# Side-chain replacements in a minibinder against RsfS

## The target and its site

The target was RsfS from Alphaproteobacteria, a ribosomal silencing factor whose family keeps the two ribosomal subunits from joining.

Target sequence: MTSAHSLPAEAGVTPQTPSQAPASLHELVLQSLDDDQAQDVVSIPLEGKSTIADYMVIASGRSTRQVAAMAQKLAERIKQAGYGSSRIEGLPAADWVLIDAGDIVVHLFRPEVRTFYNLERMWAFGDQGAA

Starting minibinder, 86 residues: SEEERERLVKEFKKRVRRFVREYAGKLIGAMEEAQKKLVLIAKMDKKGLEEVLEFLKKKIKEVDSITLKVFLDILINATEGRIAAQ

This is the structural model for those sequences.
Amino acid sequence: MTSAHSLPAEAGVTPQTPSQAPASLHELVLQSLDDDQAQDVVSIPLEGKSTIADYMVIASGRSTRQVAAMAQKLAERIKQAGYGSSRIEGLPAADWVLIDAGDIVVHLFRPEVRTFYNLERMWAFGDQGAA
Amino acid sequence: SEEERERLVKEFKKRVRRFVREYAGKLIGAMEEAQKKLVLIAKMDKKGLEEVLEFLKKKIKEVDSITLKVFLDILINATEGRIAAQ
Repeated sequence: MTSAHSLPAEAGVTPQTPSQAPASLHELVLQSLDDDQAQDVVSIPLEGKSTIADYMVIASGRSTRQVAAMAQKLAERIKQAGYGSSRIEGLPAADWVLIDAGDIVVHLFRPEVRTFYNLERMWAFGDQGAA
Repeated sequence: SEEERERLVKEFKKRVRRFVREYAGKLIGAMEEAQKKLVLIAKMDKKGLEEVLEFLKKKIKEVDSITLKVFLDILINATEGRIAAQ
């Protein structure tokens, strides 16, 4: 008599996101990129180098579709956390996207575009070793 | 020469003013245009570079587009690197 009409999903690959609110915009940005499986995330403090932001965050997505999705989700999460609207530039092409989150500037690239432009070298990562 | 320095600096400023007017939000185009300005930076002596640096630092505070801020910052860093190499 009777067959099971629903099956519980076995352990999912994605664990539930921690419910703890990020302590800062910087932590929110890093957590958002991590949640969306961004690759090779680099965070560069800009103090002493540039006044455009406090941090520059650079990450890769595996496709233009993932890059665009990560950018939109980041902007959405920033707004939902109360930091206001972010400006996204570089859509719809999405081979390189900039997100202006005020104190944080985020670059999202496809990997080959990131390697080609090598923007990380332009800010001279050696500022910690100079002095 | 001082006359050539003045010409290079004036041309650089003119191209930067045009750049900030025309390339907000246009990442690939802005990168290509910034590379052309790096060529001008490479031709300048220290005094020209110092003048260009002051100009760039003022200009970056005046723009709103993150595309423009990023590329002006790239030009600032390149100019500072050239000065340090003099």

All structures and binding effects described here came from computation, and only experiments could confirm them.

The site spanned target strands carrying Glu89, Trp96, Leu98 and Val105, helices carrying Tyr117, Met122 and Trp123, and loops carrying Ser50, Ile52 and Gly90. The binder met it mainly through helices 2 and 4. Each trial made one or two replacements in the template, meaning the best design so far, and was compared with it. Residues below belong to the binder unless assigned to the target.

## Helices 3 and 4

Trial 1 made K59E in helix 3, where the lysine had no lasting contact with the target. The variant scored level with the template and was not kept. Glu59 found no partner either, which probably explains why the charge reversal mattered little.

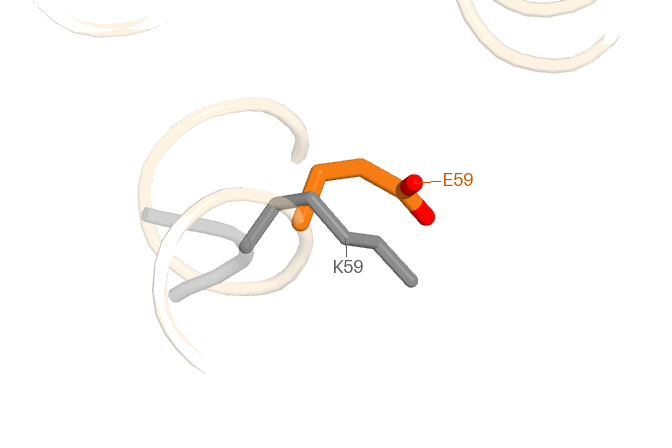
K59E, with no target residue near enough to draw; close-ups show old side chains in gray, new ones in orange and target residues in blue. Throughout, dashed lines are the polar contacts of just the one model drawn; the description keeps to bonds found in a majority of the models.

Trial 2 made T67Y in helix 4, where the threonine hydrogen-bonded to target Glu89 through both backbone and side chain. It scored far below the template, and no reliable binding arrangement emerged. Tyrosine presumably held its hydroxyl too far out to reproduce this paired grip.

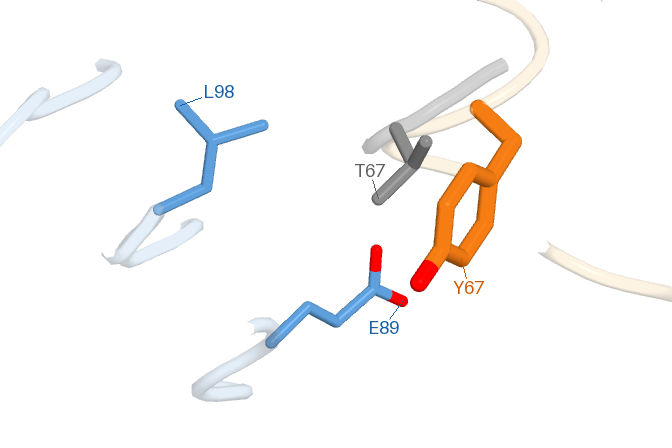
T67Y laid onto the earlier design's pose, with target Glu89 and Leu98.

In trial 3, D73V replaced a helix 4 aspartate that hydrogen-bonded to target Ser50 and Trp123 and lay against target Ile52 and Trp123. The variant underperformed in silico. Its placement was uncertain, but valine's side chain cannot form hydrogen bonds, a likely cause.

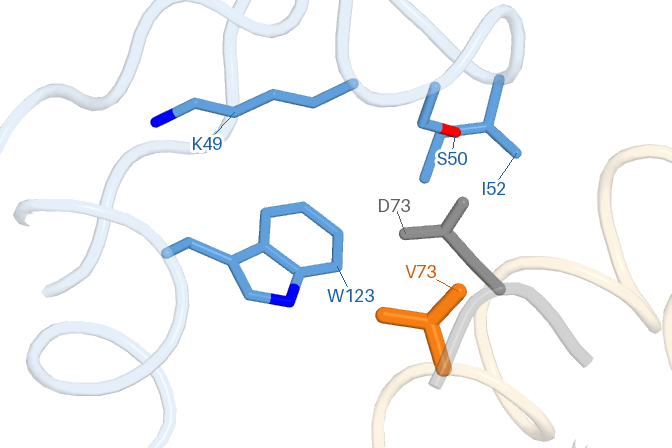
D73V with target Lys49, Ser50, Ile52 and Trp123.

Trial 4 exchanged the same hydrogen-bonding aspartate for a large aromatic residue, D73W. This scored below the template and gave no dependable model of the complex. Extra nonpolar surface apparently could not substitute for a compact hydrogen-bond acceptor.

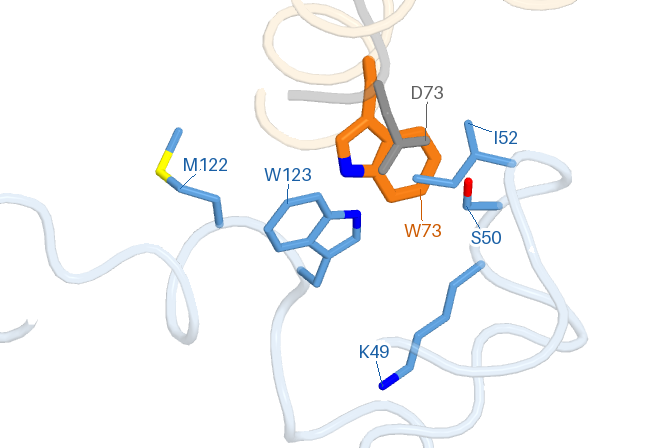
D73W laid onto the earlier design's pose, with target Ser50, Ile52, Met122 and Trp123.

## Around target Glu89 and Trp96

Trial 5 combined G25K, at a loop glycine that grazed target Glu89, with F71T, at a helix 4 phenylalanine resting on target Trp96. The pair was predicted to be harmful, and its contacts could not be assigned. Either lost backbone freedom or lost nonpolar bulk could have been responsible.

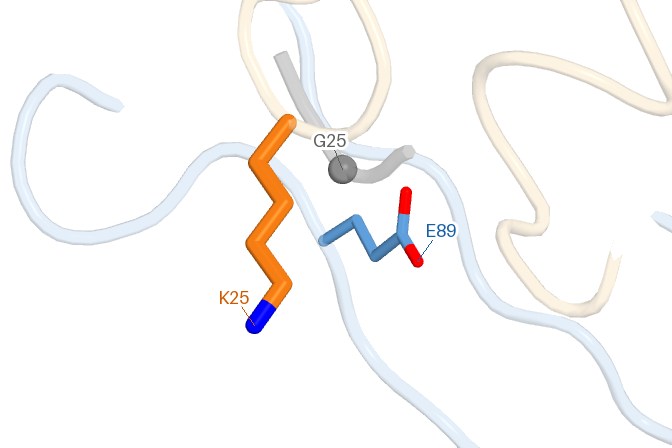
G25K beside target Glu89.

Trial 6 made L27Y and M31D in helix 2. Leu27 lay against target Trp96, Val97 and Leu98, and Met31 against target Trp96, Tyr117 and Leu119. The variant scored below the template and lacked a well-defined pose. Aspartate may have been costly to bury, or tyrosine too large to fit.

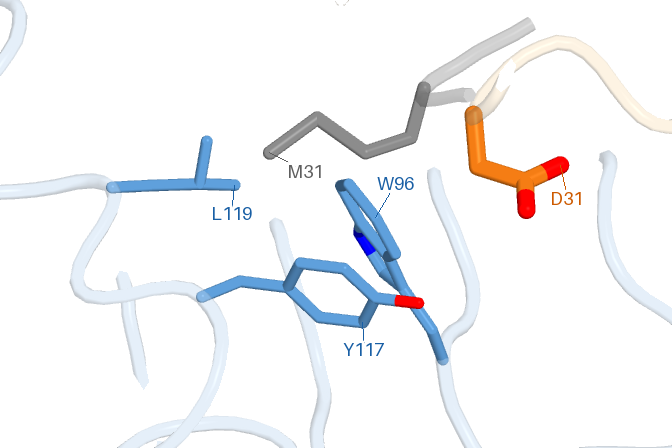
M31D laid onto the earlier design's pose, with target Trp96, Tyr117 and Leu119.

Trial 7 paired L27P, at that same leucine on the target strand, with E54K, at a helix 3 glutamate outside the interface. It greatly outperformed the template in silico, and both replacements were carried forward. Pro27 nestled against target Gly90, Trp96 and Leu98, while Lys54 made no persistent contact. Ile28 also reached target Asp95, and Gln35 reached target Tyr117. The compact, rigid ring may have seated helix 2 better, although this trial alone could not separate the two replacements.

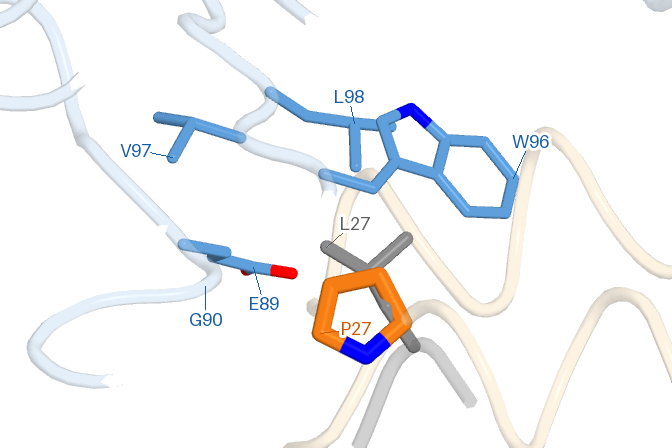
L27P with target Glu89, Gly90, Trp96, Val97 and Leu98.

## Helix 4 and its surroundings

Trial 8 combined L38R, at a helix 2 leucine that brushed target Met122, with D73N, at the aspartate still bonded to target Ser50 and Trp123. It scored far below the template and could not be placed reliably. Asparagine may have weakened those bonds, or arginine may have brought charge too near a nonpolar patch.

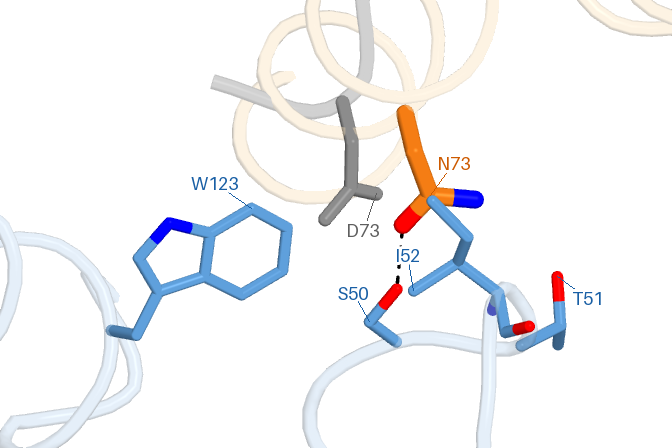
D73N with target Ser50, Thr51, Ile52 and Trp123.

Trial 9 made S65L and I66K where a loop entered helix 4. Ser65 and the backbone of Ile66 hydrogen-bonded to target Glu89, and the isoleucine sat among target Glu89, Leu98, Asp100 and Val105. The pair was predicted to be very harmful, with no trustworthy pose. Removing a hydroxyl and partly burying a charge were both plausible causes, despite the acidic target residues nearby.

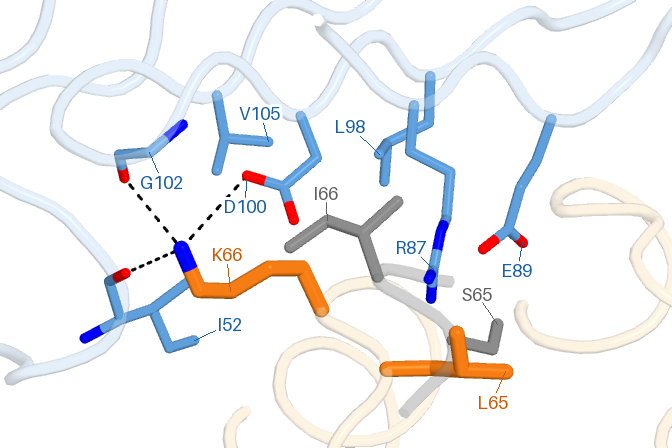
S65L and I66K with target Arg87, Glu89, Leu98, Asp100 and Val105.

Trial 10 made D73Q, again at the partner of target Ser50 and Trp123. The variant underperformed severely in silico, and its contacts were unresolved. Glutamine can hydrogen-bond but is longer and neutral, so together with the earlier variants this suggested a need for aspartate's short reach, its charge, or both.

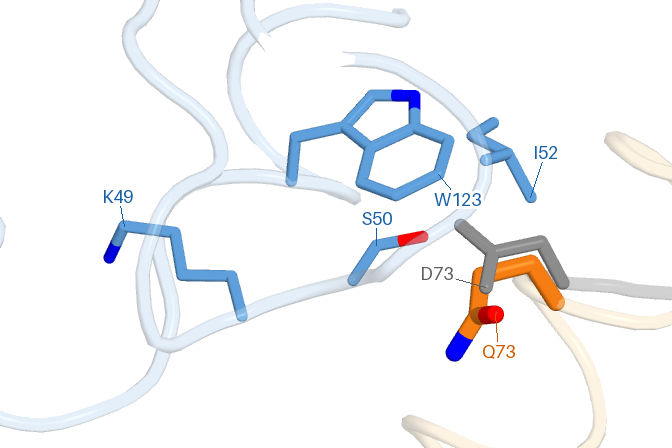
D73Q with target Lys49, Ser50, Ile52 and Trp123.

In trial 11, D64E lengthened a loop aspartate that only just reached target Arg87. It scored below the template. Glu64 kept the charge but had no stable target contact, and losing so marginal an interaction did not clearly explain the result.

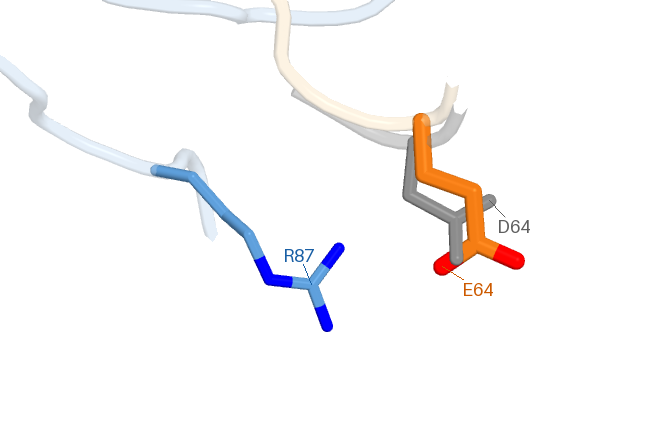
D64E near target Arg87.

Trial 12 made I66L and I74F in helix 4. Ile66 contacted target Glu89, Leu98, Asp100 and Val105, while Ile74 leaned on target Trp123. The variant scored far below the template. Leu66 kept the backbone hydrogen bond to target Glu89 but traded packing against that residue for target Ile99. Phe74 touched target Met122 and Trp123, and Ile28 lost target Asp95. Shape therefore seemed to matter beyond nonpolar character, though neither replacement could be singled out.

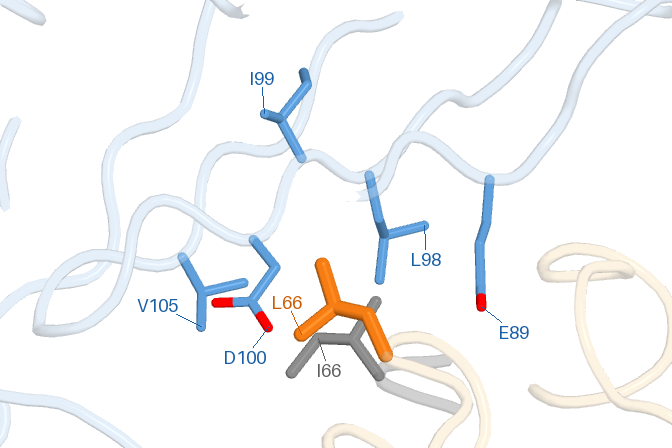
I66L with target Glu89, Leu98, Ile99, Asp100 and Val105.

Trial 13 made D64L at the aspartate bordering target Arg87. It was predicted to be harmless but no improvement, so the template stayed. Leu64 retained the glancing contact, suggesting that a negative charge was unnecessary there.

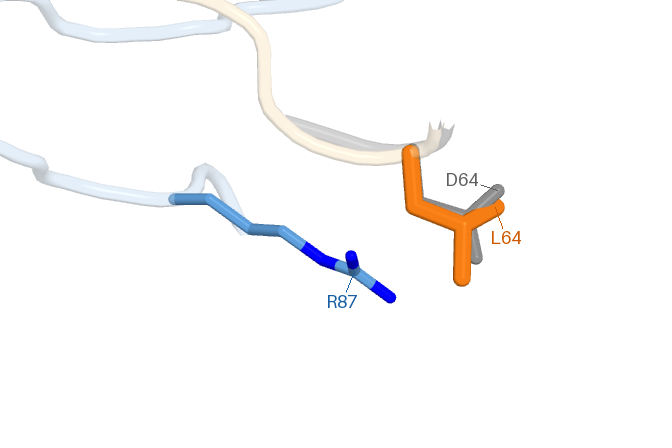
D64L near target Arg87.

## Helix 2 and the target Trp96 patch

Trial 14 combined P27F and I28R. Pro27 rested on target Gly90, Trp96 and Leu98, and Ile28 on target Asp95, Trp96 and Tyr117. The pair scored far below the template and yielded no credible pose. Phenylalanine might have overfilled the proline's niche, with arginine's contribution unclear.

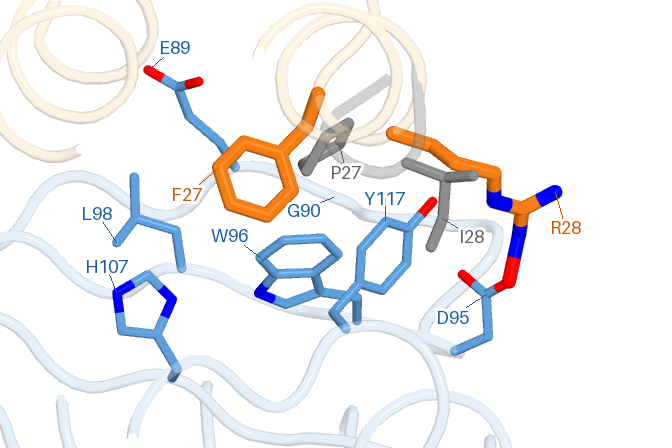
P27F and I28R with target Gly90, Asp95, Trp96, Leu98 and Tyr117.

Trial 15 made P27Y alone, at the same proline beside target Gly90. This was predicted to be strongly harmful, and the binder's position became uncertain. An aromatic ring was probably too bulky there and lacked proline's backbone constraint.

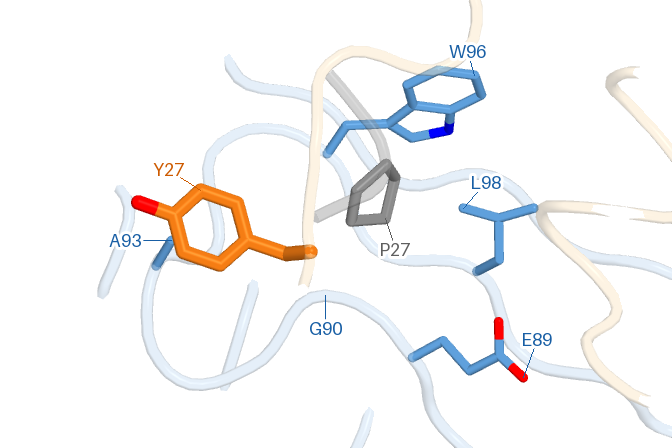
P27Y laid onto the earlier design's pose, with target Gly90, Ala93, Trp96 and Leu98.

Trial 16 made F71L in helix 4, where the phenylalanine no longer held a consistent target contact. The variant scored far above the template and took its place. Leu71 merely skimmed target Trp96, while Ile28, Met31 and Glu32 lost contacts with target Asp95, Leu119 and Tyr117, respectively. These changes did not explain the gain; a smaller but still nonpolar side chain may have let the binder's helices settle better.

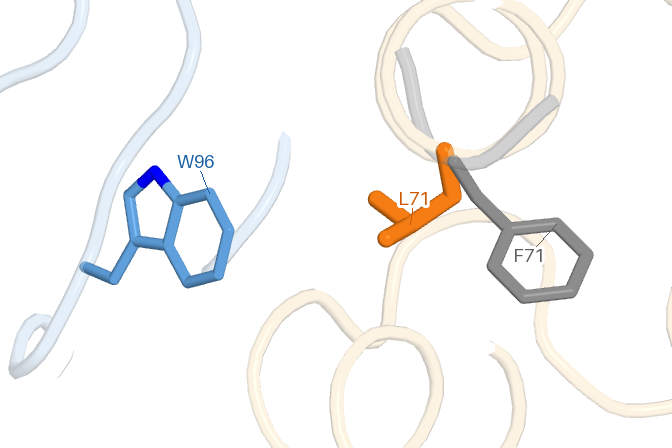
F71L beside target Trp96.

Trial 17 made K37A at a helix 2 lysine that did not engage the target. It was predicted to be helpful and was carried forward. Ala37 also stayed out of the interface, but Gly25 gained a backbone-to-backbone hydrogen bond with target Gly90. The benefit was probably indirect, perhaps through alanine's preference for helices.

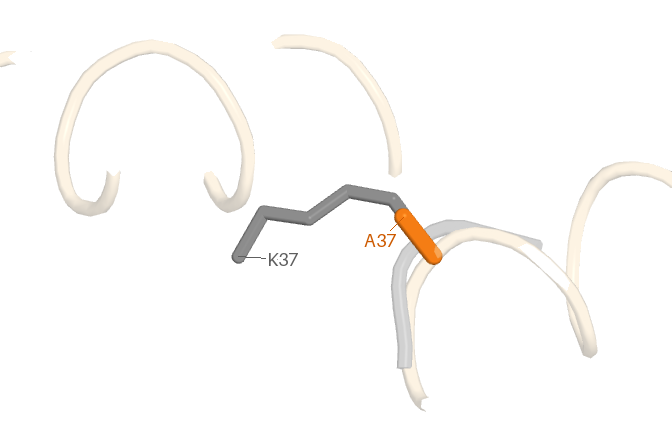
K37A, with no target residue near enough to draw.

Trial 18 made I28R alone, at an isoleucine now lying against target Trp96 and Tyr117. It scored about the same as the template and was not adopted. Arg28 formed a salt bridge with target Asp95, hydrogen-bonded to target Tyr117 and touched target Val113. It left target Trp96, however, and Met31 lost target Met122, so gains and losses may have cancelled. This pointed to P27F as the likelier problem in trial 14, although the templates differed.

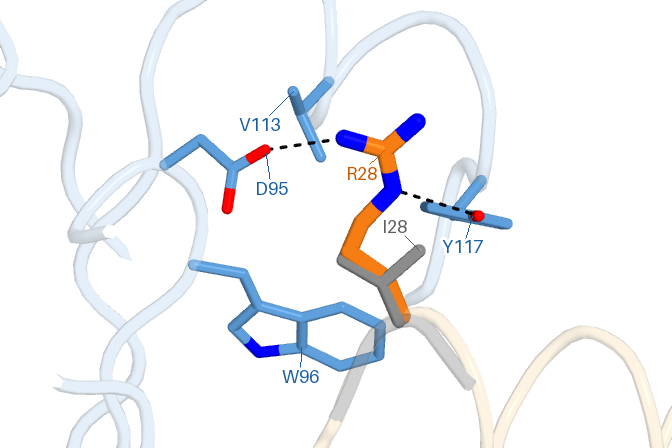
I28R with target Asp95, Trp96, Val113 and Tyr117.

Trial 19 made P27L, restoring the starting residue where proline met target Gly90, Trp96 and Leu98. The variant underperformed by a wide margin in silico and had no reliable pose. Because Lys54 remained, this supported proline as the main source of the gain in trial 7, probably through its compactness or rigidity.

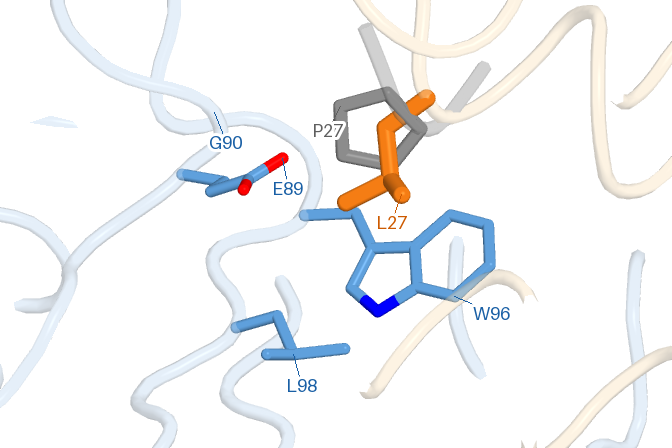
P27L with target Glu89, Gly90, Trp96 and Leu98.

## The whole interface

The best design came from trial 17 and carried L27P, K37A, E54K and F71L. It scored far above the starting design, and its interface was predicted with confidence.

Final sequence: SEEERERLVKEFKKRVRRFVREYAGKPIGAMEEAQKALVLIAKMDKKGLEEVLKFLKKKIKEVDSITLKVLLDILINATEGRIAAQ

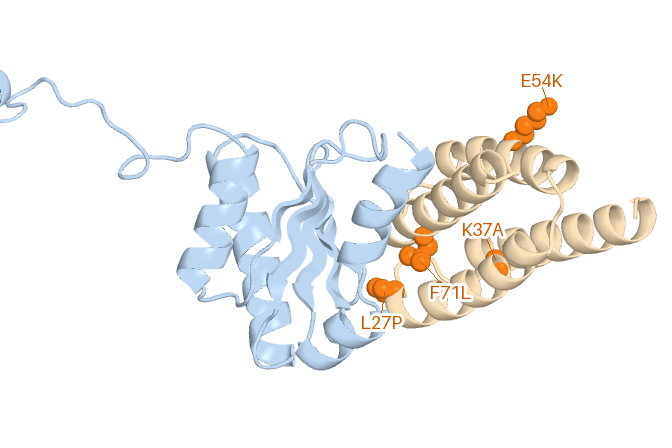
The final complex, with the target pale blue, the binder pale orange and side chains that differ from the start as orange spheres.

The predictions favored a closely fitted nonpolar surface with polar anchors. On the helix 2 side, this meant proline at 27 against target Gly90, Trp96 and Leu98, with the Gly25 backbone bonded to target Gly90. Nonpolar Ile28 and Met31 covered target Trp96 and Tyr117, although position 28 also tolerated arginine.

Along helix 4, the favored design laid the branched Ile66, Val70 and Ile74 across the target from Leu98 and Val105 to Met122 and Trp123. Small hydroxyl residues at 65 and 67 held target Glu89, and aspartate at 73 bridged target Ser50 and Trp123. Leucine at 71 and alanine at 37 were preferred despite little or no direct contact.

The predictions disfavored leucine or aromatic residues at 27, tyrosine at 67, glutamate at 64 and every tested departure from Asp73. Charges at 31, 38 or 66 and reshaped side chains at 66 and 74 also appeared best avoided, though that evidence came only from paired replacements.